The target was the acyl carrier protein from Holospora.

Target sequence: MGIDHSNSSVSLETKKKSVDEVFREISEILSQSVAHGKEITMESSITGTFGADSLDQIELVMDLERKFGCKISDEDISKLGTVGEIVELIMRLSSCEEKV

Starting antibody Fv, numbered sequentially along each chain: VH: EVQLQESGAELVRPGTSVKMSCKAAGYTLKNAVIGWVKQRPGHGLEWIGDIIPVYGITNYNEKFKGKATLTADTSSSTAYMQLSSLTSEDSALYYCARRDFPSRSYFEYWGQGTLVTVSA VL: DIVMTQSPASLSASVGETVTITCRASENIDDYLTWYQQKQGKSPQLLVYNAANLAEGVPSRFSGSGSGTQFSLKINSLQPEDFGSYYCQHSKYVPLTFGTGTKLEIK

Here is the predicted structure of the unmutated complex.
């Protein structure tokens, strides 16, 4: 692999964000894009509660990938209906990233 | 408001395991995060980890990975912590604590503590 | 891990005095700072959340302040029921860590 793992295993461990920080950061992204002042809860539906169209959803995924430094598969994207599902995905992806 | 009941004190031998419980009487685990905290005299408070049962999310302090296992049963509103391969360093008072996520980032309710004594 | 350093480690004060306990985080934790009080033989109890918000039922003589890496808990007009141990805790990153504790004793 092109990454130098020989001298940095501890320094490669970015701190894992708490679930509270992840929720706050996702909420900030949503507030700046699709929420339009609506309350953001774990049960909020991206398309239902916020009325996001397909372009909004694509932009949201790009914002999430950039913010959290991850890649979200098409399979995972199709399963994202609520804020809570996004939080769970980010927490799960963060755990895998920490082990590398 | 004391809404968490922890299981009773345990006197156990080195090398064994113990499983303690934390029951949220009268409350569901729907929005709950259940955390576990170790306290020994002179060592303050140490966060062991937490579990968010509805979303299947667990987070562990690396110091306790392999030592502690957190589970929950939403139908009985009960969280569990198992400690394995016990040593004298595991003798401590263990609290469970609950908070509502995402509205609260702090543990609002605490159990009374489960005293674990590991004796040869 | 983020190290939470409390100061002082112990403090003696008289009823009616005003005291301040500090908590320093080794890294920025924004406002993810909680204060707990633990009286002898009892479970910890929430005092202050998000650095500055009083929990329900906590007397107004308690106040929290700070953000980033420097935080304070102030107790105005100390009462006999206020003595015990005080702990700060951060919740921005895993692991969550507690401060080293401050034992408050009545003179």
């Amino acid at each position: 692999m092109g990454i130098d793992h020989s001298n940095s295993s501890v320094s490669l461990e970015t701190k894992k964000k708490s679930v509270d920080e992840v929720f706050r950061e996702i909420s900030e992204i949503l507030s700046q894009s699709v929420a339009h002042g609506k309350e953001i809860t774990m049960e909020s539906s991206i398309t239902g509660t916020f009325g996001a169209d397909s372009l909004d959803q694509i932009e949201l995924v790009m914002d999430l990938e950039r913010k959290f430094g991850c890649k979200i598969s098409d399979e995972d994207i199709s399963k994202l209906g609520t804020v809570g599902e996004i939080v769970e995905l980010i927490m799960r992806l963060s755990s895998c990233e920490e082990k590398v | 408001e004391v809404q968490l009941q922890e299981s009773g004190a345990e006197l156990v031998r080195p090398g064994t395991s113990v499983k303690m419980s934390c029951k949220a009487a009268g409350y569901t685990l729907k929005n709950a995060v259940i955390g576990w905290v170790k306290q020994r005299p002179g060592h303050g408070l140490e966060w062991i980890g937490d579990i968010i049962p509805v979303y299947g999310i667990t987070n562990y302090n690396e110091k306790f990975k392999g030592k502690a296992t957190l589970t929950a049963d939403t139908s009985s509103s009960t969280a569990y912590m198992q400690l394995s391969s016990l040593t004298s360093e595991d003798s401590a008072l263990y609290y469970c604590a609950r908070r509502d996520f995402p509205s609260r980032s702090y543990f609002e309710y605490w159990g009374q503590g489960t005293l674990v004594t590991v004796s040869a | 891990d983020i190290v939470m350093t409390q100061s002082p480690a112990s403090l003696s004060a008289s009823v009616g005095e005003t005291v301040t306990i500090t908590c320093r985080a080794s890294e920025n934790i924004d406002d993810y700072l909680t204060w707990y009080q633990q009286k002898q033989g009892k479970s910890p109890q929430l005092l202050v959340y998000n650095a500055a918000n009083l929990a329900e039922g906590v007397p107004s003589r308690f106040s929290g302040s700070g953000s980033g890496t420097q935080f304070s808990l102030k107790i105005n007009s100390l009462q006999p029921e206020d003595f015990g141990s005080y702990y700060c805790q951060h919740s921005k990153y895993v692991p969550l860590t507690f401060g080293t504790g401050t034992k408050l004793e009545i003179k």

All structures and binding outcomes described here were computed, and none was measured.

## Variant 1: light-chain 31

The starting design was the first template, meaning the best design so far. Light-chain D31, which formed a salt bridge with target R24, was changed to E. This left predicted affinity about as it was, and the template stayed. E31 kept the charge but found no steady partner, suggesting that the bridge contributed little.

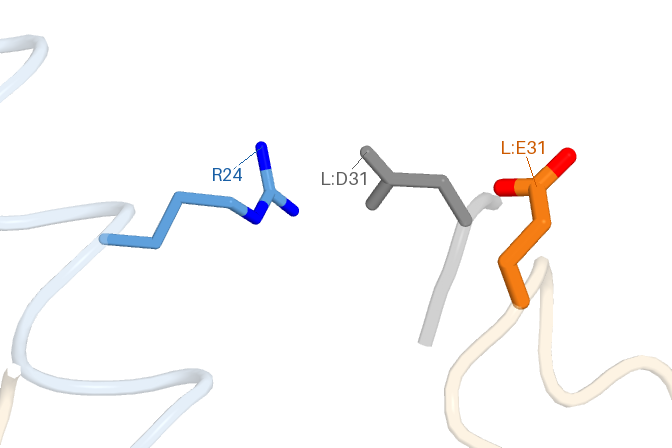
Light-chain D to E at position 31 near target R24, with the old side chain gray, the new one orange and target residues blue. Dashes in these pictures mark polar contacts in a single prediction; only those that persist from model to model count as bonds in the text.

## Variant 2: heavy-chain 105, light-chain 94

The changes were S to K at heavy-chain position 105 and V to W at light-chain position 94. S105 had touched target D20, and V94 had lain against target K16, hydrogen-bonded backbone to backbone. With both changes, the predicted hold on the target was essentially unchanged, and neither was kept. The binder adopted a different pose, with K105 forming salt bridges to target D56 and E59 and W94 meeting target L55.

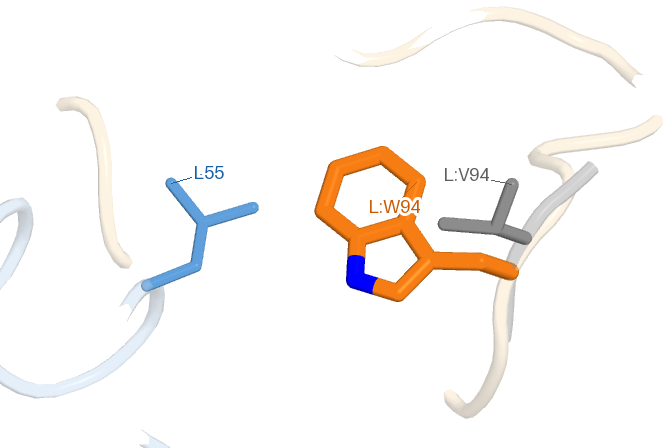
Light-chain V to W at position 94 with target L55, the old binder overlaid on the new pose.

## Variant 3: heavy-chain 102

In CDR-H3, P at heavy-chain position 102, which rested on target F23 and M42, became G. Relative to the template, this made a better predicted binder, and it became the new template.

G102 only grazed target F23, E39, I40 and T41, but the pose shifted and heavy-chain S103 gained hydrogen bonds to the backbone of target I40. Heavy-chain Y55 moved from target M42 to E88, while contacts with target D20 and E21 thinned. Removing the rigid proline ring probably let CDR-H3 settle alongside the target's loop.

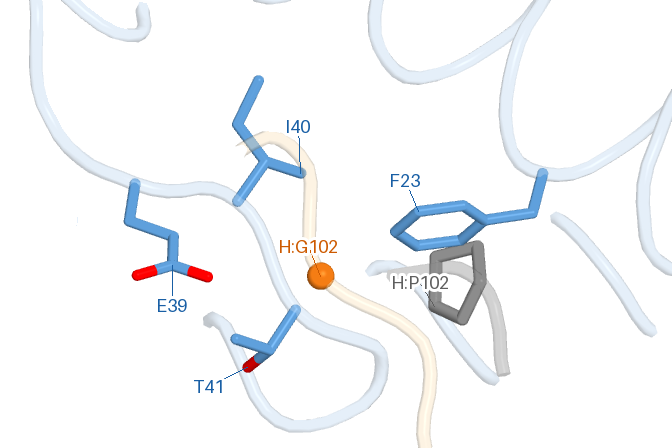
Heavy-chain P to G at position 102 with target F23, E39, I40 and T41, the old binder overlaid on the new pose.

## Variant 4: heavy-chain 101

Heavy-chain F101, nestled against target V19, D20, F23 and M42, was changed to Y. Predicted affinity fell sharply, and the change was dropped. Y101 lost target M42, and heavy-chain S103 and R104 lost contacts along target G37 to I40. The added hydroxyl probably suited this largely hydrophobic patch poorly and displaced the loop.

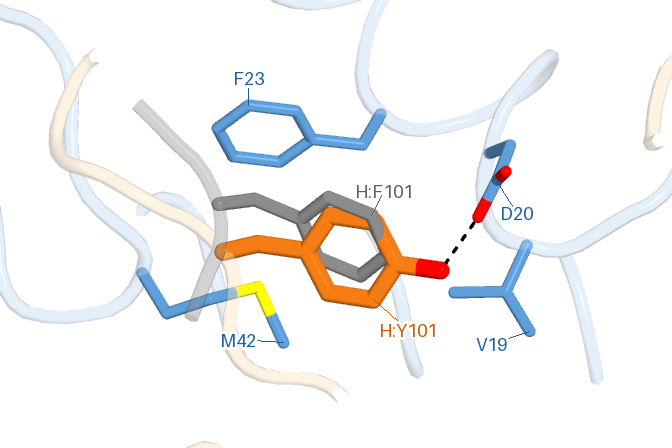
Heavy-chain F to Y at position 101 with target V19, D20, F23 and M42.

## Variant 5: heavy-chain 55 and 104

The heavy-chain changes were Y to R at position 55 and R to L at position 104. Y55 had lain against target E85 and E88, while R104 had touched target E39 and hydrogen-bonded to the backbone of target G37. The pair proved strongly affinity-reducing in the model and was discarded.

R55 formed a salt bridge with target E85 and a hydrogen bond with target T82. L104 made no lasting contact, however, and heavy-chain S103 lost its bonds to target I40. A loosened CDR-H3 may explain the loss, though this variant could not separate the changes.

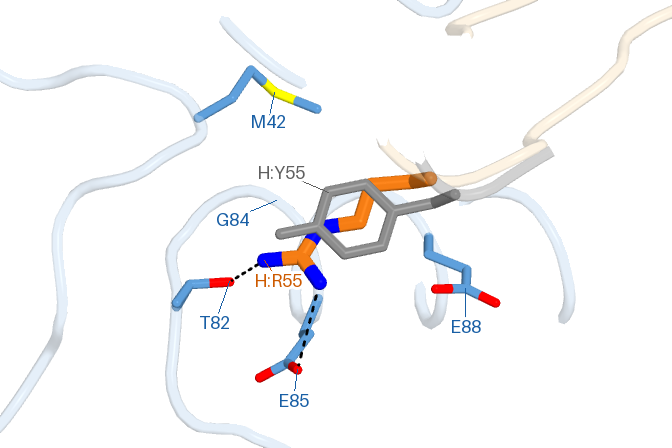
Heavy-chain Y to R at position 55 with target M42, T82, G84, E85 and E88, the old binder overlaid on the new pose.

## Variant 6: heavy-chain 55 and 57

Y to R at heavy-chain position 55 was paired with I to R at heavy-chain position 57. Both old residues had touched target E88, and Y55 also E85. The pair greatly weakened predicted affinity, and the template stayed. The binder could not be placed reliably, so there were no trustworthy contacts to explain the result.

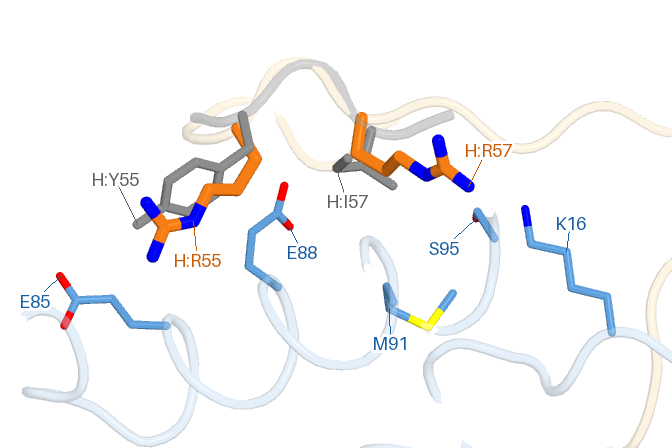
Heavy-chain Y to R at position 55 and I to R at position 57, overlaid on the earlier pose with target K16, E85, E88, M91 and S95.

## Variant 7: light-chain 50

Light-chain N50, hydrogen-bonded to target R24, became Y. The binder's modelled grip remained much the same, and N50 was retained. Y50 leaned against that arginine, apparently trading a polar contact for packing of similar worth.

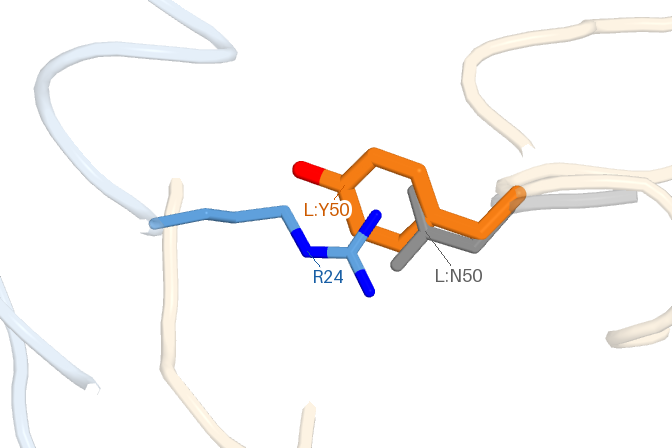
Light-chain N to Y at position 50 with target R24.

## Variant 8: heavy-chain 57 and 101

The heavy-chain changes were I to L at position 57, which had touched target E88, and F to V at position 101, which had touched target V19, D20, F23 and M42. Together they gave a predicted binder about equivalent to the template and were not kept.

L57 reached target M91 and R92, and V101 retained V19, F23 and M42. Heavy-chain S103 lost target I40, while heavy-chain K30 gained a salt bridge with target E43. Unlike tyrosine, valine preserved all the hydrophobic partners, which may explain its tolerance, although gains elsewhere could have masked a cost.

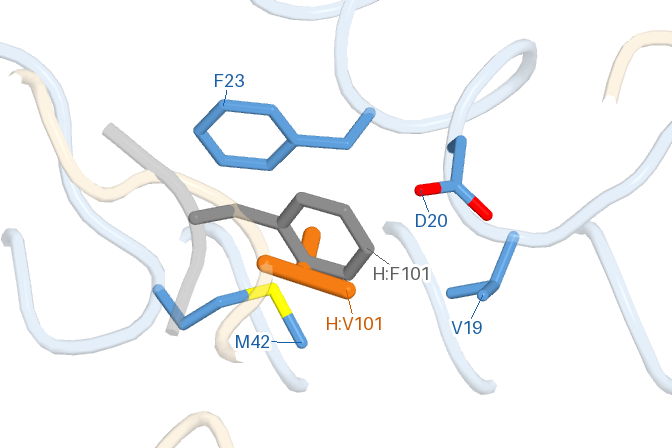
Heavy-chain F to V at position 101 with target V19, D20, F23 and M42.

## Variant 9: heavy-chain 31, light-chain 27

This variant combined N to E at heavy-chain position 31 with E to H at light-chain position 27. N31 had touched target M42, and E27 had formed a salt bridge with target K15. Computed affinity dropped far below the template's, and both changes were dropped.

E31 sat near the like-charged target E43, while H27 touched target K15 and V100 without a salt bridge. Heavy-chain S103 also lost its bonds to target I40. Either the repulsion or the missing charge pair could have contributed.

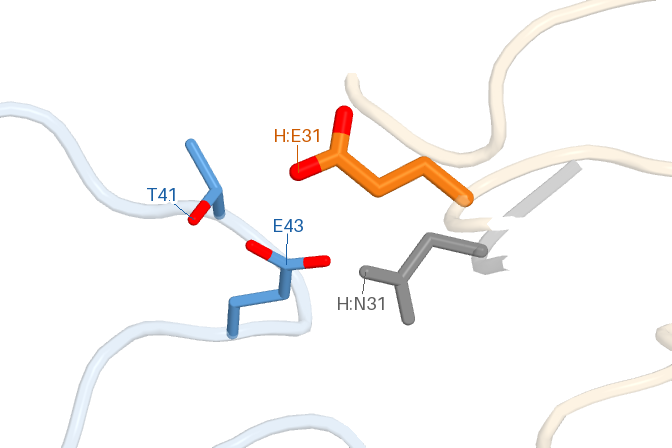
Heavy-chain N to E at position 31 with target T41 and E43, the old binder overlaid on the new pose.

## Variant 10: heavy-chain 31 and 99

The heavy-chain changes were N to F at position 31, beside target M42, and R to N at position 99, which had formed a salt bridge with target D20. For the modelled complex, this was a large loss of affinity, and the template stayed.

F31 spread over target M42, E43 and G84, but N99 had no stable partner and heavy-chain S103 left target I40. Losing the bridge to D20 was a plausible cause, though the bulk of F31 could not be excluded.

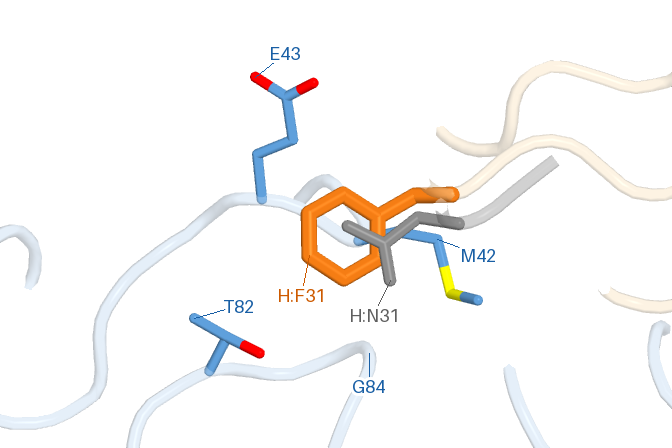
Heavy-chain N to F at position 31 with target M42, E43, T82 and G84.

## Variant 11: heavy-chain 55

Y to R at heavy-chain position 55 was tried alone, replacing the ring that lay against target E85 and E88. It improved predicted affinity and was carried into the template.

R55 formed a salt bridge with target E85 and hydrogen-bonded to the backbone of target K79. The heavy-chain backbone from 55 to 57 also bonded to target E88. A long, positive side chain evidently suited this acidic helix face. The losses in variants 5 and 6 therefore probably came from the accompanying changes, alone or in combination with R55.

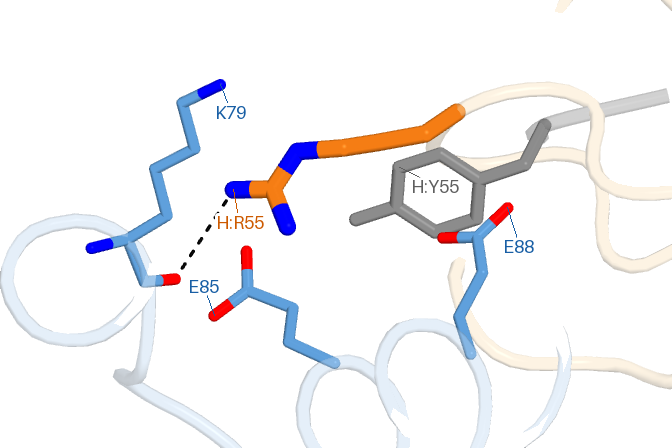
Heavy-chain Y to R at position 55 with target K79, E85 and E88.

## Variant 12: heavy-chain 57 and 103

The heavy-chain changes were I to H at position 57 and S to V at position 103. I57 had contacted target E88, M91 and R92, and S103 had bonded to the backbone of target I40 through both backbone and side chain. With this pair, the predicted hold tightened, and both changes entered the template.

H57 kept the same neighbors, although CDR-H2 lost backbone bonds to target E88. V103 retained the backbone pairing with target I40, added a backbone bond to target E39 and reached target F23. Salt bridges appeared from heavy-chain K30 to target E85 and from heavy-chain R55 to target E88. Extra hydrophobic packing may have helped, but neither change was tested alone.

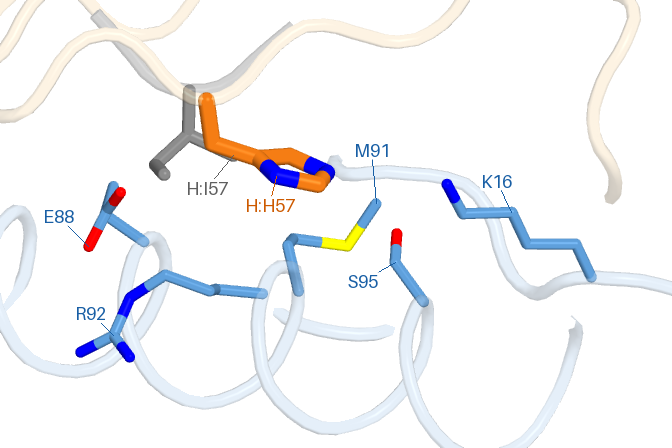
Heavy-chain I to H at position 57 with target K16, E88, M91, R92 and S95.

## Variant 13: light-chain 91

Light-chain S91, which hydrogen-bonded to target D20 and through its backbone to target S18, became R. The resulting binder was predicted to match the template, which stayed. R91 kept the backbone bond and formed a salt bridge with D20. Heavy-chain R99 already paired with that aspartate, so another positive charge perhaps added little.

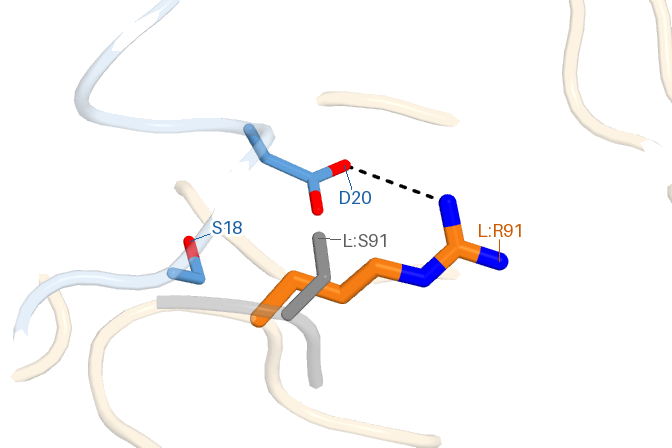
Light-chain S to R at position 91 with target S18 and D20.

## Variant 14: light-chain 50

N to D at light-chain position 50 altered a hydrogen-bond partner of target R24. Predicted affinity roughly matched the template's, and the change was not kept. D50 formed a salt bridge with R24, while heavy-chain R55 lost its bond to target K79. As with tyrosine, this position seemed tolerant of different chemistry.

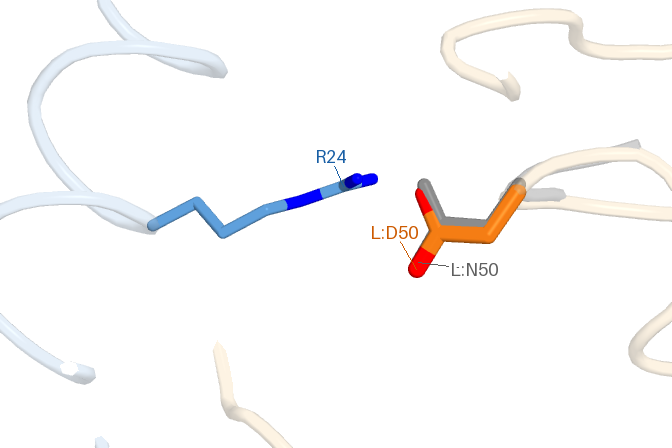
Light-chain N to D at position 50 with target R24.

## Variant 15: light-chain 50 and 93

The light-chain changes were N to D at position 50, bonded to target R24, and Y to V at position 93, which lay against target K15 and K16. This combination was predicted to reduce affinity severely and was discarded.

No dependable binding arrangement emerged. Because D50 alone had been neutral, suspicion fell on V93 or the combination. Tyrosine's broad ring may cover the long lysine side chains in a way valine cannot.

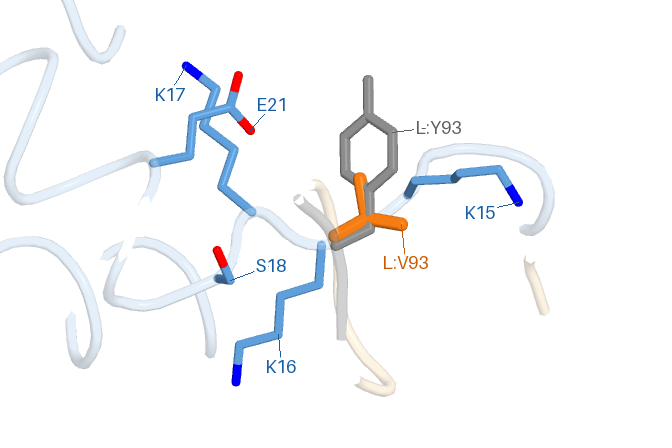
Light-chain Y to V at position 93, overlaid on the earlier pose with target K15, K16, K17, S18 and E21.

## Variant 16: heavy-chain 31 and 102

The heavy-chain changes were N to I at position 31 and G to L at position 102. N31 had touched target M42 and hydrogen-bonded to target E43 and T82, while G102 had skimmed target F23 and E39 to T41. The pair weakened predicted affinity greatly, and the template stayed.

I31 retained only target E43. L102 pressed against target E39 and T41, and heavy-chain F101 lost its backbone bond with target M42. Bulk at 102 may have pushed the loops apart, consistent with glycine's earlier benefit, but I31 could also have contributed.

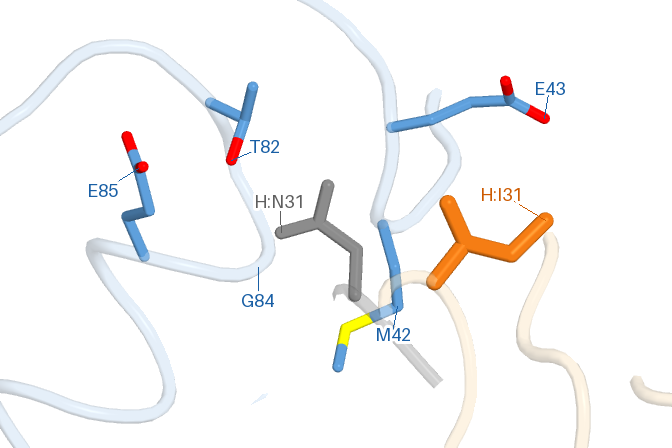
Heavy-chain N to I at position 31 with target M42, E43, T82, G84 and E85.

## Variant 17: heavy-chain 31

N to L at heavy-chain position 31 replaced the same amide beside target M42, E43 and T82. The computed hold barely changed, and N31 stayed. L31 fitted against those residues and target G84, while heavy-chain K30 lost its bridge to target E85. Packing apparently compensated for the lost polar contacts, so N31's hydrogen bonds seemed dispensable.

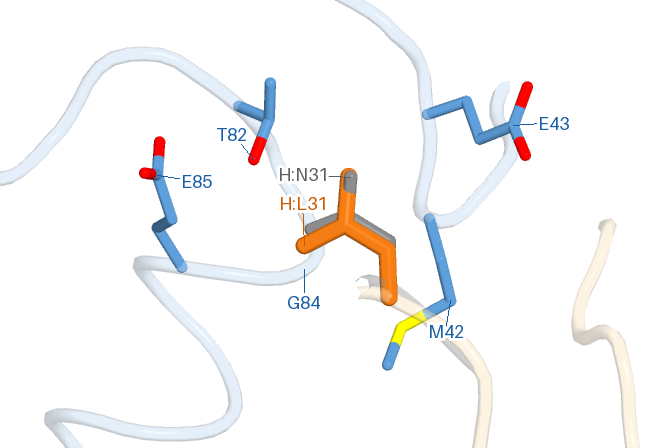
Heavy-chain N to L at position 31 with target M42, E43, T82, G84 and E85.

## Variant 18: light-chain 91

S to A at light-chain position 91 removed the hydroxyl from a residue bonded to target S18 and D20. Relative to the template, this gave an equivalent predicted binder and was not kept. A91 still touched D20 and held the backbone bond to S18. Serine, arginine and alanine all shared that bond, suggesting the side chain mattered little.

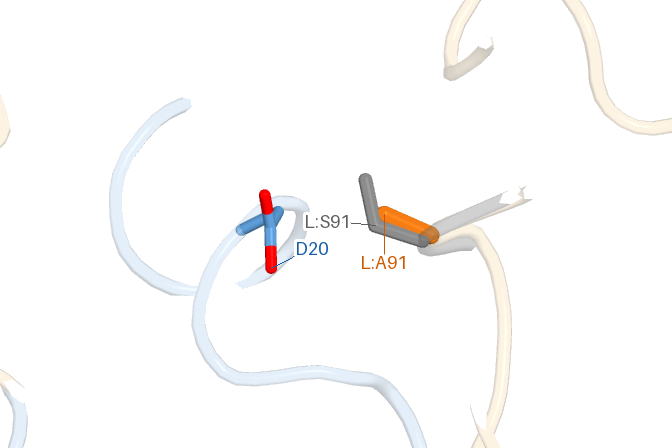
Light-chain S to A at position 91 with target D20.

## The final design and the target's preferences

The best design was variant 12: VH: EVQLQESGAELVRPGTSVKMSCKAAGYTLKNAVIGWVKQRPGHGLEWIGDIIPVRGHTNYNEKFKGKATLTADTSSSTAYMQLSSLTSEDSALYYCARRDFGVRSYFEYWGQGTLVTVSA VL: DIVMTQSPASLSASVGETVTITCRASENIDDYLTWYQQKQGKSPQLLVYNAANLAEGVPSRFSGSGSGTQFSLKINSLQPEDFGSYYCQHSKYVPLTFGTGTKLEIK

It carried four heavy-chain changes: Y to R at position 55, I to H at position 57, P to G at position 102 and S to V at position 103. Its interface was modelled with confidence, and its predicted binding was far better than the starting design's.

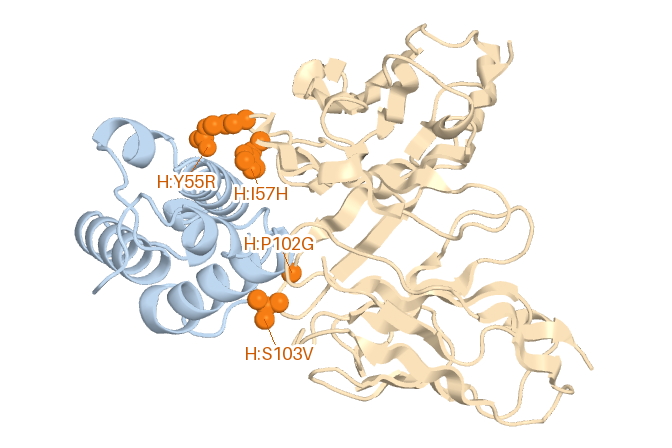
The final complex, with the target pale blue, the binder pale orange and the changed side chains as orange spheres.

The predictions favored a CDR-H3 lying close along target G37 to M42. That meant a nonpolar side chain at heavy-chain 101 against target V19, F23 and M42, glycine at 102, and backbone pairing from 103 to target I40. Valine at 103 was favored together with histidine at heavy-chain 57, which faced target E88, M91 and R92. Arginine suited heavy-chain 55 beside target E85 and E88.

The results also supported keeping heavy-chain R99 for target D20, heavy-chain R104 for target G37 and E39, and light-chain E27 and Y93 for target K15 and K16, although these were only replaced within paired changes. Light-chain 31, 50 and 91 tolerated the substitutions tried, and new salt bridges at the latter two brought no predicted gain.

The clearest thing to avoid was tyrosine at heavy-chain 101. With less certainty, the predictions also disfavored bulk at heavy-chain 102, arginines at both heavy-chain 55 and 57, and a negative charge at heavy-chain 31 beside target E43.